User: The target is gluconokinase, with this sequence: MEINRPALVVMGVSGCGKSSAAAAIAGTIGGRMIEGDSYHPPENVEKMRNGIPLNDEDRAGWLERLAGVLADGVAAGEIPVLACSALKARYRDVLRSRTPGLGFVFLELTREAAFERVGHRPGHYMPSSLVDSQFAALEPPVEEDGVLTVDATRPLADIVTDVRDWLSRGI

The starting nanobody, numbered sequentially rather than by an antibody scheme, is: QLQLVESGGGLVQAGGSMRLSCAASGFSNIRYYGWHRQAPGKQRELVAKIYHDVPNADDSVKGRFTISRDNTKNTVYLQMNSLKVEDTAVYYCAAYVRLRFRNALYWGQGTQVTVSS

Modelled complex:
């Protein structure tokens, strides 16, 4: 095995390209892309359908589920690549709890870049207050081991190259 | 090369105020600064941080200390109010710079803050 992490989480604010990057990384390293939003328990799905914000307890159950999915994939000999915003340090700690050495790829955007990216999508609009709430929630993982920070505005192929190189170097 | 130079420390009476400055040179577009402190016999601890323009102070100093930055001067500040004797420490400015494969941490030389009763 050329890579030194058992699994990865691709994280960042809305509009950073988590799902696309996770899929591309998984394809390059022979891993399995996992869409974190698909694992919300039915209670969370119902709240979101009714416009009710999720609280920390709601996210705790979802994050525990994802921690299990990561651990199960690793135990099955797969390399999970999870797309999950993971904006707070304690959310990342839950994800790490069952997978020692879990790596994170932080797709970094400035507030301005996030606003531009969501504003230019066909059929999409995101008010500045929603972008601002994402950045208010974000606790950047600058002091955490096992995190690669990349500029999310770079071409996807370049991001994938940096992730592959990072995984091969054991940093 | 990034250099961080702290200033503004000194002697102050309990209940007083002080403003620390940290001038950064060598890189533009630093996105993440922190102020840390180290009291005698204790480990260095984070006091406040600012990511882009979003400040956050540690709970131990929340309401008393405020971090801010002036992008035109490439300078970060720590405003310290209602100072207590237990705030006595060497205060360090830190910057995290994104490198290709990691964040690199750079430190200033430190500035002494002494709070007398």
């Amino acid at each position: 095995m050329e890579i030194n992490r058992p699994a990865l989480v691709v994280m960042g604010v809305s509009g950073c390209g988590k799902s696309s990057a996770a899929a591309a990384i998984a394809g390059t390293i022979g891993g399995r892309m996992i869409e974190g939003d698909s694992y919300h328990p039915p209670e969370n799905v119902e709240k979101m359908r009714n416009g009710i914000p999720l609280n920390d307890e709601d996210r705790a159950g979802w994050l525990e589920r994802l921690a299990g999915v990561l651990a199960d994939g690793v135990a099955a000999g797969e390399i999970p690549v999870l797309a999950c915003s993971a904006l707070k340090a304690r959310y990342r700690d839950v994800l790490r709890s069952r997978t020692p050495g879990l790596g994170f790829v932080f797709l970094e955007l400035t507030r301005e870049a996030a606003f531009e990216r969501v504003g230019h999508r066909p059929g999409h609009y995101m008010p500045s207050s929603l972008v601002d709430s994402q950045f208010a929630a974000l606790e950047p993982p600058v002091e955490e081991d096992g995190v690669l920070t990349v500029d999310a505005t770079r071409p996807l192929a370049d991001i994938v190259t940096d992730v592959r190189d990072w995984l091969s170097r054991g940093i | 090369q990034l250099q961080l130079v702290e200033s503004g420390g000194g002697l102050v009476q309990a209940g007083g105020s002080m403003r620390l400055s940290c001038a950064a040179s060598g890189f533009s577009n630093i996105r993440y600064y922190g102020w840390h402190r180290q009291a005698p016999g204790k480990q260095r601890e984070l006091v406040a941080k600012i990511y882009h323009d979003v400040p956050n102070a540690d709970d131990s100093v929340k309401g008393r200390f405020t971090i801010s930055r002036d992008n035109t001067k490439n300078t970060v500040y720590l405003q310290m109010n209602s100072l207590k004797v237990e705030d006595t420490a060497v205060y360090y400015c830190a910057a995290y710079v994104r490198l290709r494969f990691r964040n690199a941490l750079y430190w200033g030389q430190g500035t002494q803050v002494t709070v007398s009763s």

Reply: The structures and binding changes alike come from computation, not measurement.

User: What does phenylalanine in place of His52, in the binder's CDR2, do?

Reply: The modelled interaction gets stronger. Histidine rests against the target's Thr110, while phenylalanine reaches Glu108 as well. Nearby, binder Tyr51 and Val54 gain contacts with target Phe106 and Arg111, respectively. The larger, nonpolar ring probably seats the loop better. The substitution is carried forward.

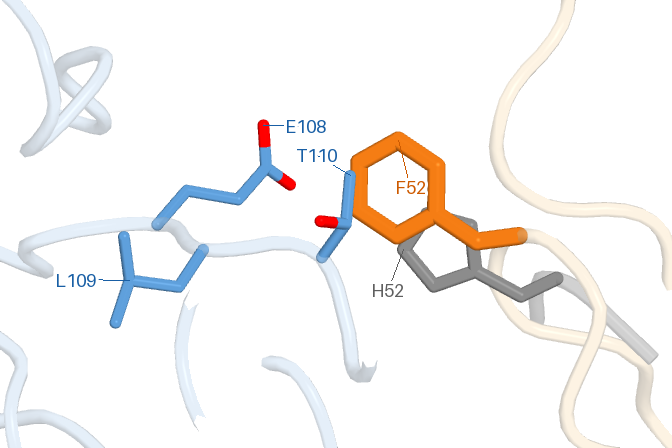
Phenylalanine (orange) in place of His52 (gray), with target Glu108, Leu109 and Thr110 (blue). Each close-up shows one of several predicted models, with close polar atoms joined by dashes; a bond that most other predictions lack is treated as absent in the text.

User: And proline in place of Arg102, in CDR3?

Reply: That is expected to hurt, so arginine stays. It has no stable target partner, and proline only grazes the target's Arg169. Elsewhere, target Glu143 trades binder Tyr96 for Tyr32 and His36, suggesting that proline's constrained backbone shifts how the binder sits.

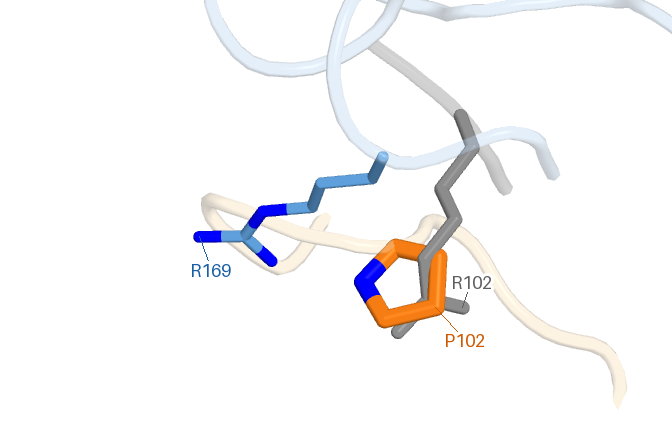
Proline in place of Arg102 near target Arg169, with the old binder overlaid on the new pose.

User: How about leucine in place of Arg100, in the same loop?

Reply: The modelled interaction gets weaker. Arginine forms salt bridges with Asp162 and Asp165 on a target helix, despite the like charge of neighboring Arg169. Uncharged leucine cannot replace those bridges and finds no lasting contact, which likely explains the loss. Arginine is retained.

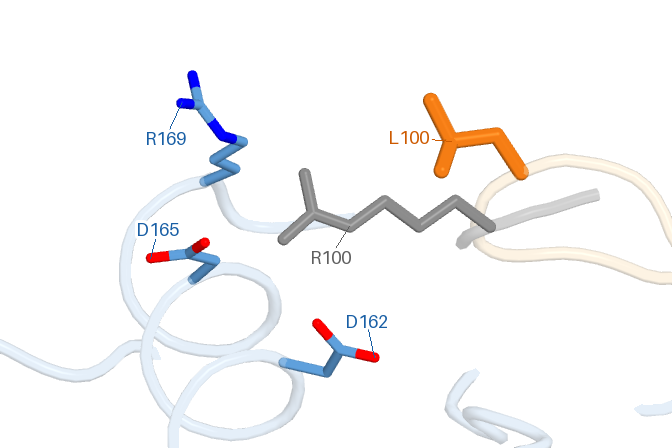
Leucine in place of Arg100, with target Asp162, Asp165 and Arg169.

User: What happens with lysine in place of Arg98, also in CDR3?

Reply: It is computed to be favorable, making this candidate the best design so far. Both side chains lie against Thr149 on a target strand, but lysine gives up arginine's salt bridge to target Glu108. It keeps the positive charge in a smaller group, though the contacts do not explain the gain.

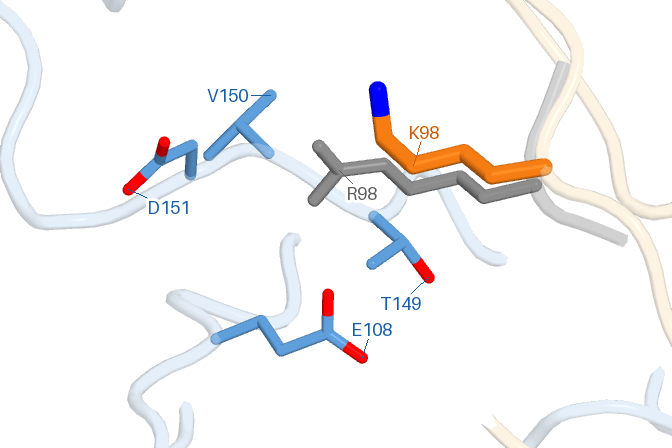
Lysine in place of Arg98, with target Glu108, Thr149 and Asp151.

User: With that lysine present, what about proline in place of Arg102?

Reply: The modelled interaction gets much weaker, and proline is dropped. Neither residue holds a target contact here. However, binder Lys98 leaves target Thr149, and binder Tyr96 loses target Glu143, which meets binder Leu105 instead. Proline may again be distorting CDR3 at its neighbors' expense.

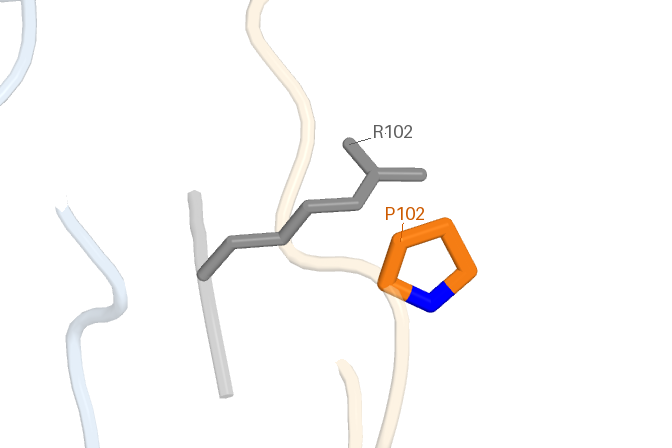
Proline in place of Arg102, with the old binder overlaid on the new pose.

User: What does alanine in place of Tyr96, in CDR3, do?

Reply: This is expected to help. Tyrosine touches the target's Val142 and hydrogen-bonds to its Glu143, while alanine keeps only Val142. Binder Lys49 now reaches target Pro140 and the Leu138 backbone, and binder Asn103 bonds to the target's Pro141 backbone, although binder Arg100 loses its bridge to Asp162. Removing the bulky ring may let the binder settle around this target loop. Alanine joins the best design so far.

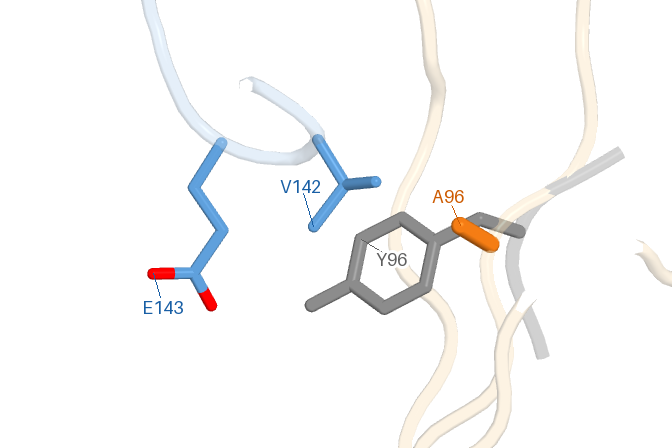
Alanine in place of Tyr96, with target Val142 and Glu143.

User: And asparagine in place of the binder's Arg100?

Reply: It is computed to be strongly unfavorable and is set aside. Short, neutral asparagine loses the remaining salt bridge to target Asp165 and picks up nothing steady. As with leucine, losing positive charge beside an acidic patch is a plausible cause.

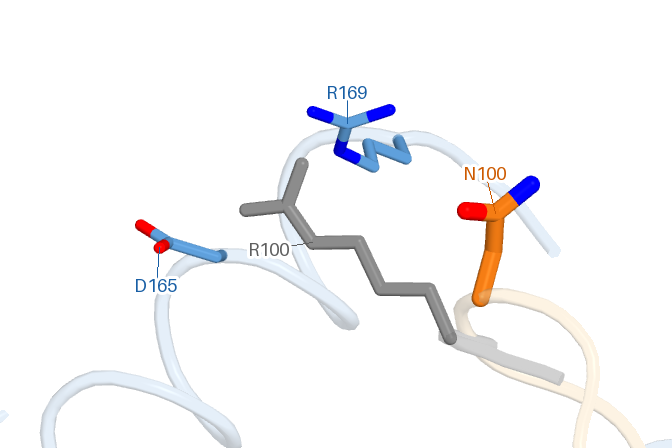
Asparagine in place of Arg100, with target Asp165 and Arg169.

User: What about lysine in place of Arg100?

Reply: The modelled interaction is about the same, so arginine stays. Lysine remains near target Arg169 but lacks the bridge to Asp165. Taken with leucine and asparagine, this suggests that a long, positive side chain matters more than one particular salt bridge.

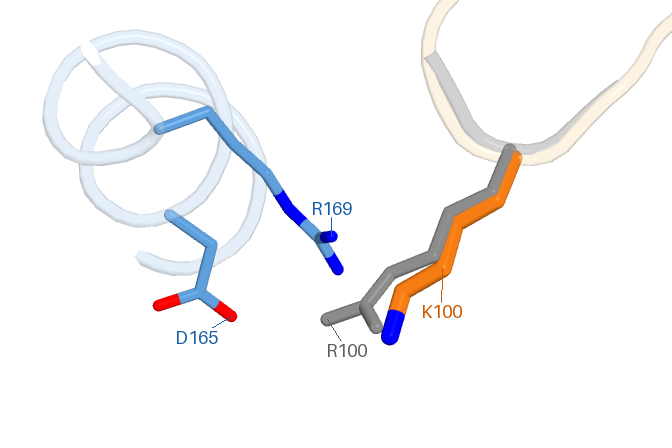
Lysine in place of Arg100, with target Asp165 and Arg169.

User: How does lysine in place of the binder's Arg102 fare?

Reply: Little change is expected, and it is not adopted. Both residues merely brush target Val147. Unlike proline, lysine leaves the backbone flexible, which may be what counts at this peripheral position.

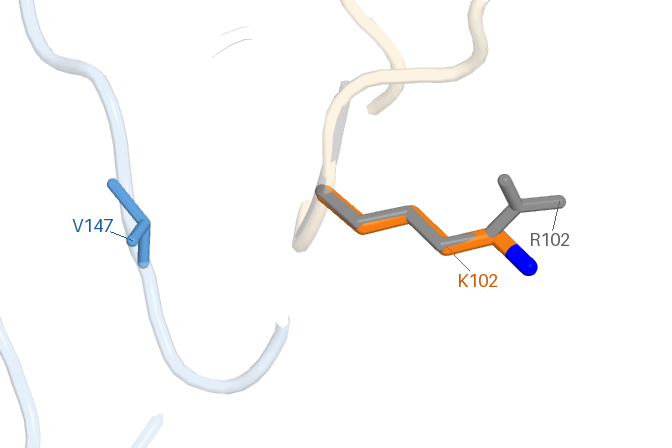
Lysine in place of Arg102, with target Val147.

User: And lysine in place of Leu105, in CDR3?

Reply: That is expected to hurt, so leucine remains. Both lean against target Glu143, and lysine adds a salt bridge to it, but binder Asn103 loses its bond to the target's Pro141 backbone. The new charge pair may not repay the cost of shedding water.

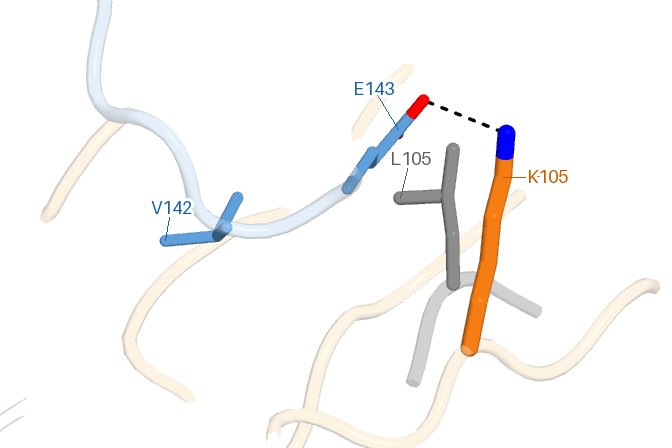
Lysine in place of Leu105, with target Val142 and Glu143.

User: In CDR1, what does arginine in place of Tyr32 do?

Reply: The modelled interaction becomes far weaker. Tyrosine covers the target's Pro140 and Val142. Arginine keeps Val142 but leaves Pro140 and forms a salt bridge with Glu143, while binder Lys49 loses its hold on target Leu138 and Pro140. A flat ring seems to suit this nonpolar patch better, and tyrosine stays.

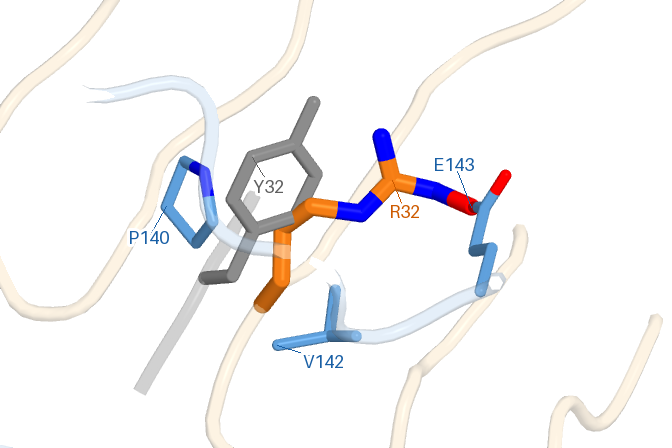
Arginine in place of Tyr32, with target Pro140, Val142 and Glu143.

User: What about glutamate in place of Phe52, in CDR2?

Reply: This candidate is computed to be unfavorable and is not kept. On the target, glutamate retains Thr110, reaches Phe135 and bonds to the Arg111 backbone, but loses Glu108. Binder Tyr51 and Val54 also lose the contacts that arrived with phenylalanine. A negative charge may be a poor substitute for a ring beside acidic Glu108.

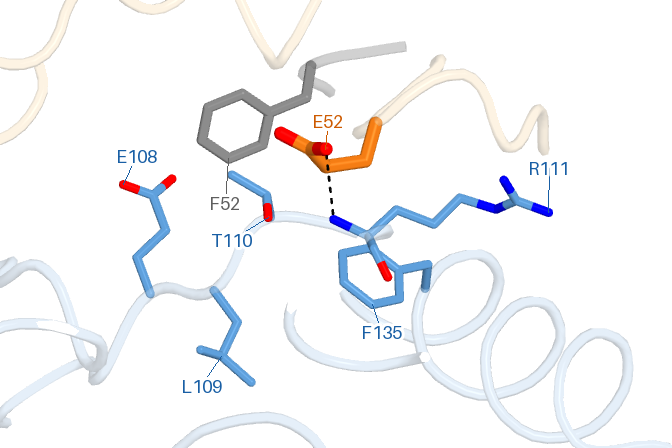
Glutamate in place of Phe52, with target Glu108, Thr110, Arg111 and Phe135.

User: Next door, how does leucine in place of Tyr51 fare?

Reply: It is computed to be roughly neutral, so tyrosine remains. Tyrosine contacts the target's Phe106, Glu108, Phe135, Leu138 and Pro140. Leucine gives up Phe135, Leu138 and a hydrogen bond to Glu108, but keeps the other packing and adds Val142. New bonds from binder Tyr32 and His36 to target Glu143 may help compensate.

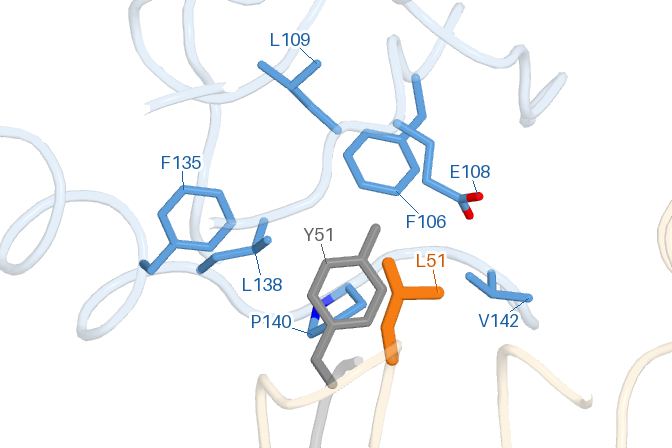
Leucine in place of Tyr51, with target Phe106, Glu108, Pro140 and Val142.

User: And isoleucine in place of Tyr51?

Reply: It is expected to hurt considerably and is discarded. Isoleucine keeps the target's Phe135, Leu138 and Pro140 but misses Phe106 and Glu108, which tyrosine and leucine both reach. It branches closer to the backbone than leucine, so shape probably matters here beyond simple hydrophobicity.

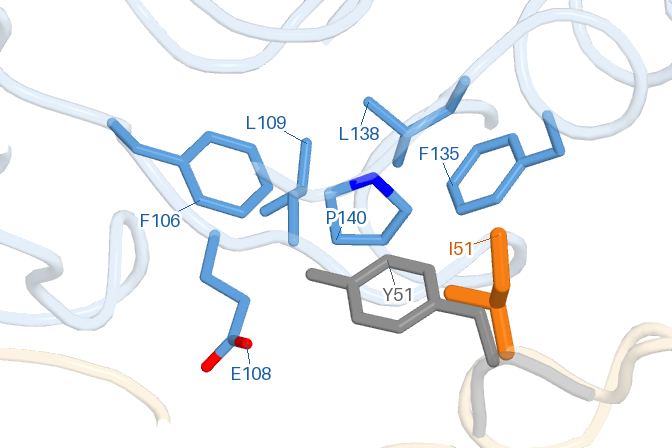
Isoleucine in place of Tyr51, with target Phe106, Glu108, Phe135, Leu138 and Pro140.

User: What does serine in place of the binder's Phe52 do?

Reply: The modelled interaction weakens, so phenylalanine stays. Serine bonds to the target's Arg111 backbone and touches Phe135, but gives up the ring's contacts with Glu108 and Thr110. Since neutral serine rearranges much as glutamate does, the missing ring is a likelier common cause than charge.

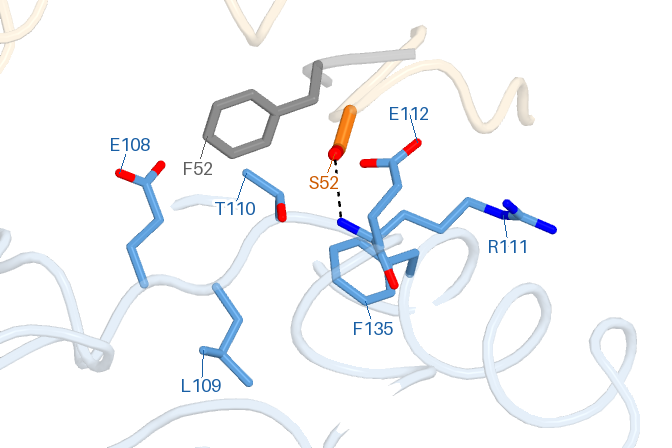
Serine in place of Phe52, with target Glu108, Thr110, Arg111 and Phe135.

User: How about aspartate in place of Asn103, in CDR3?

Reply: Predicted binding is essentially unchanged, and asparagine is kept. Aspartate preserves the contact with target Val142 and the hydrogen bond to Thr149, but cannot donate one to the Pro141 backbone. That bond appears dispensable.

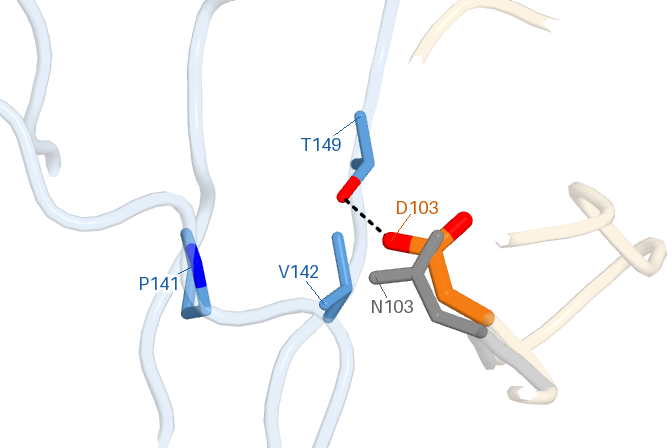
Aspartate in place of Asn103, with target Pro141, Val142 and Thr149.

User: Which candidate is best overall?

Reply: The one combining phenylalanine in place of His52, alanine in place of Tyr96 and lysine in place of Arg98. Its modelled interaction is much stronger than the starting design's, and its interface is predicted with confidence.

Its sequence is: QLQLVESGGGLVQAGGSMRLSCAASGFSNIRYYGWHRQAPGKQRELVAKIYFDVPNADDSVKGRFTISRDNTKNTVYLQMNSLKVEDTAVYYCAAAVKLRFRNALYWGQGTQVTVSS

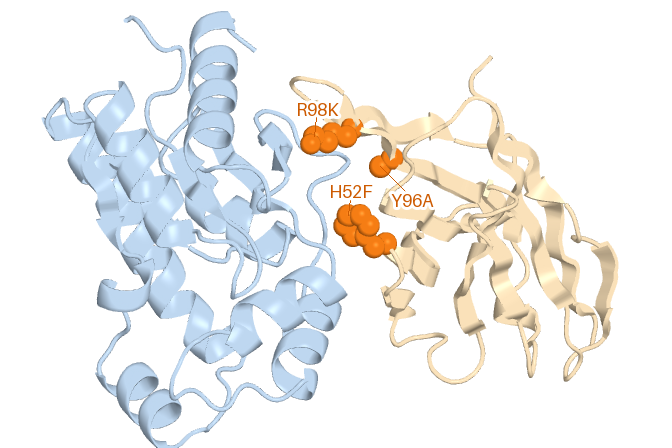
The final complex, with the target pale blue, the binder pale orange and the substituted side chains as orange spheres.

User: What does this target want from a binder?

Reply: The predictions favor well-shaped packing groups in CDR1 and CDR2: tyrosine at binder position 32 over target Pro140 and Val142, tyrosine or leucine at 51 reaching Phe106 and Glu108, and phenylalanine at 52 against Glu108 and Thr110. In CDR3 they favor small alanine at 96, lysine at 98, leucine at 105, and arginine or lysine at 100 near the target's helical aspartates. Binder Arg31 pairs with target Glu108, and binder Phe101 lies against target Asp165, Trp166 and Arg169, though no substitution tests either.

They disfavor proline at 102, neutral leucine or asparagine at 100, isoleucine at 51, and glutamate or serine at 52. Positive residues at 32 or 105 also weaken predicted binding despite pairing with target Glu143, so an added salt bridge must be weighed against the contacts it displaces.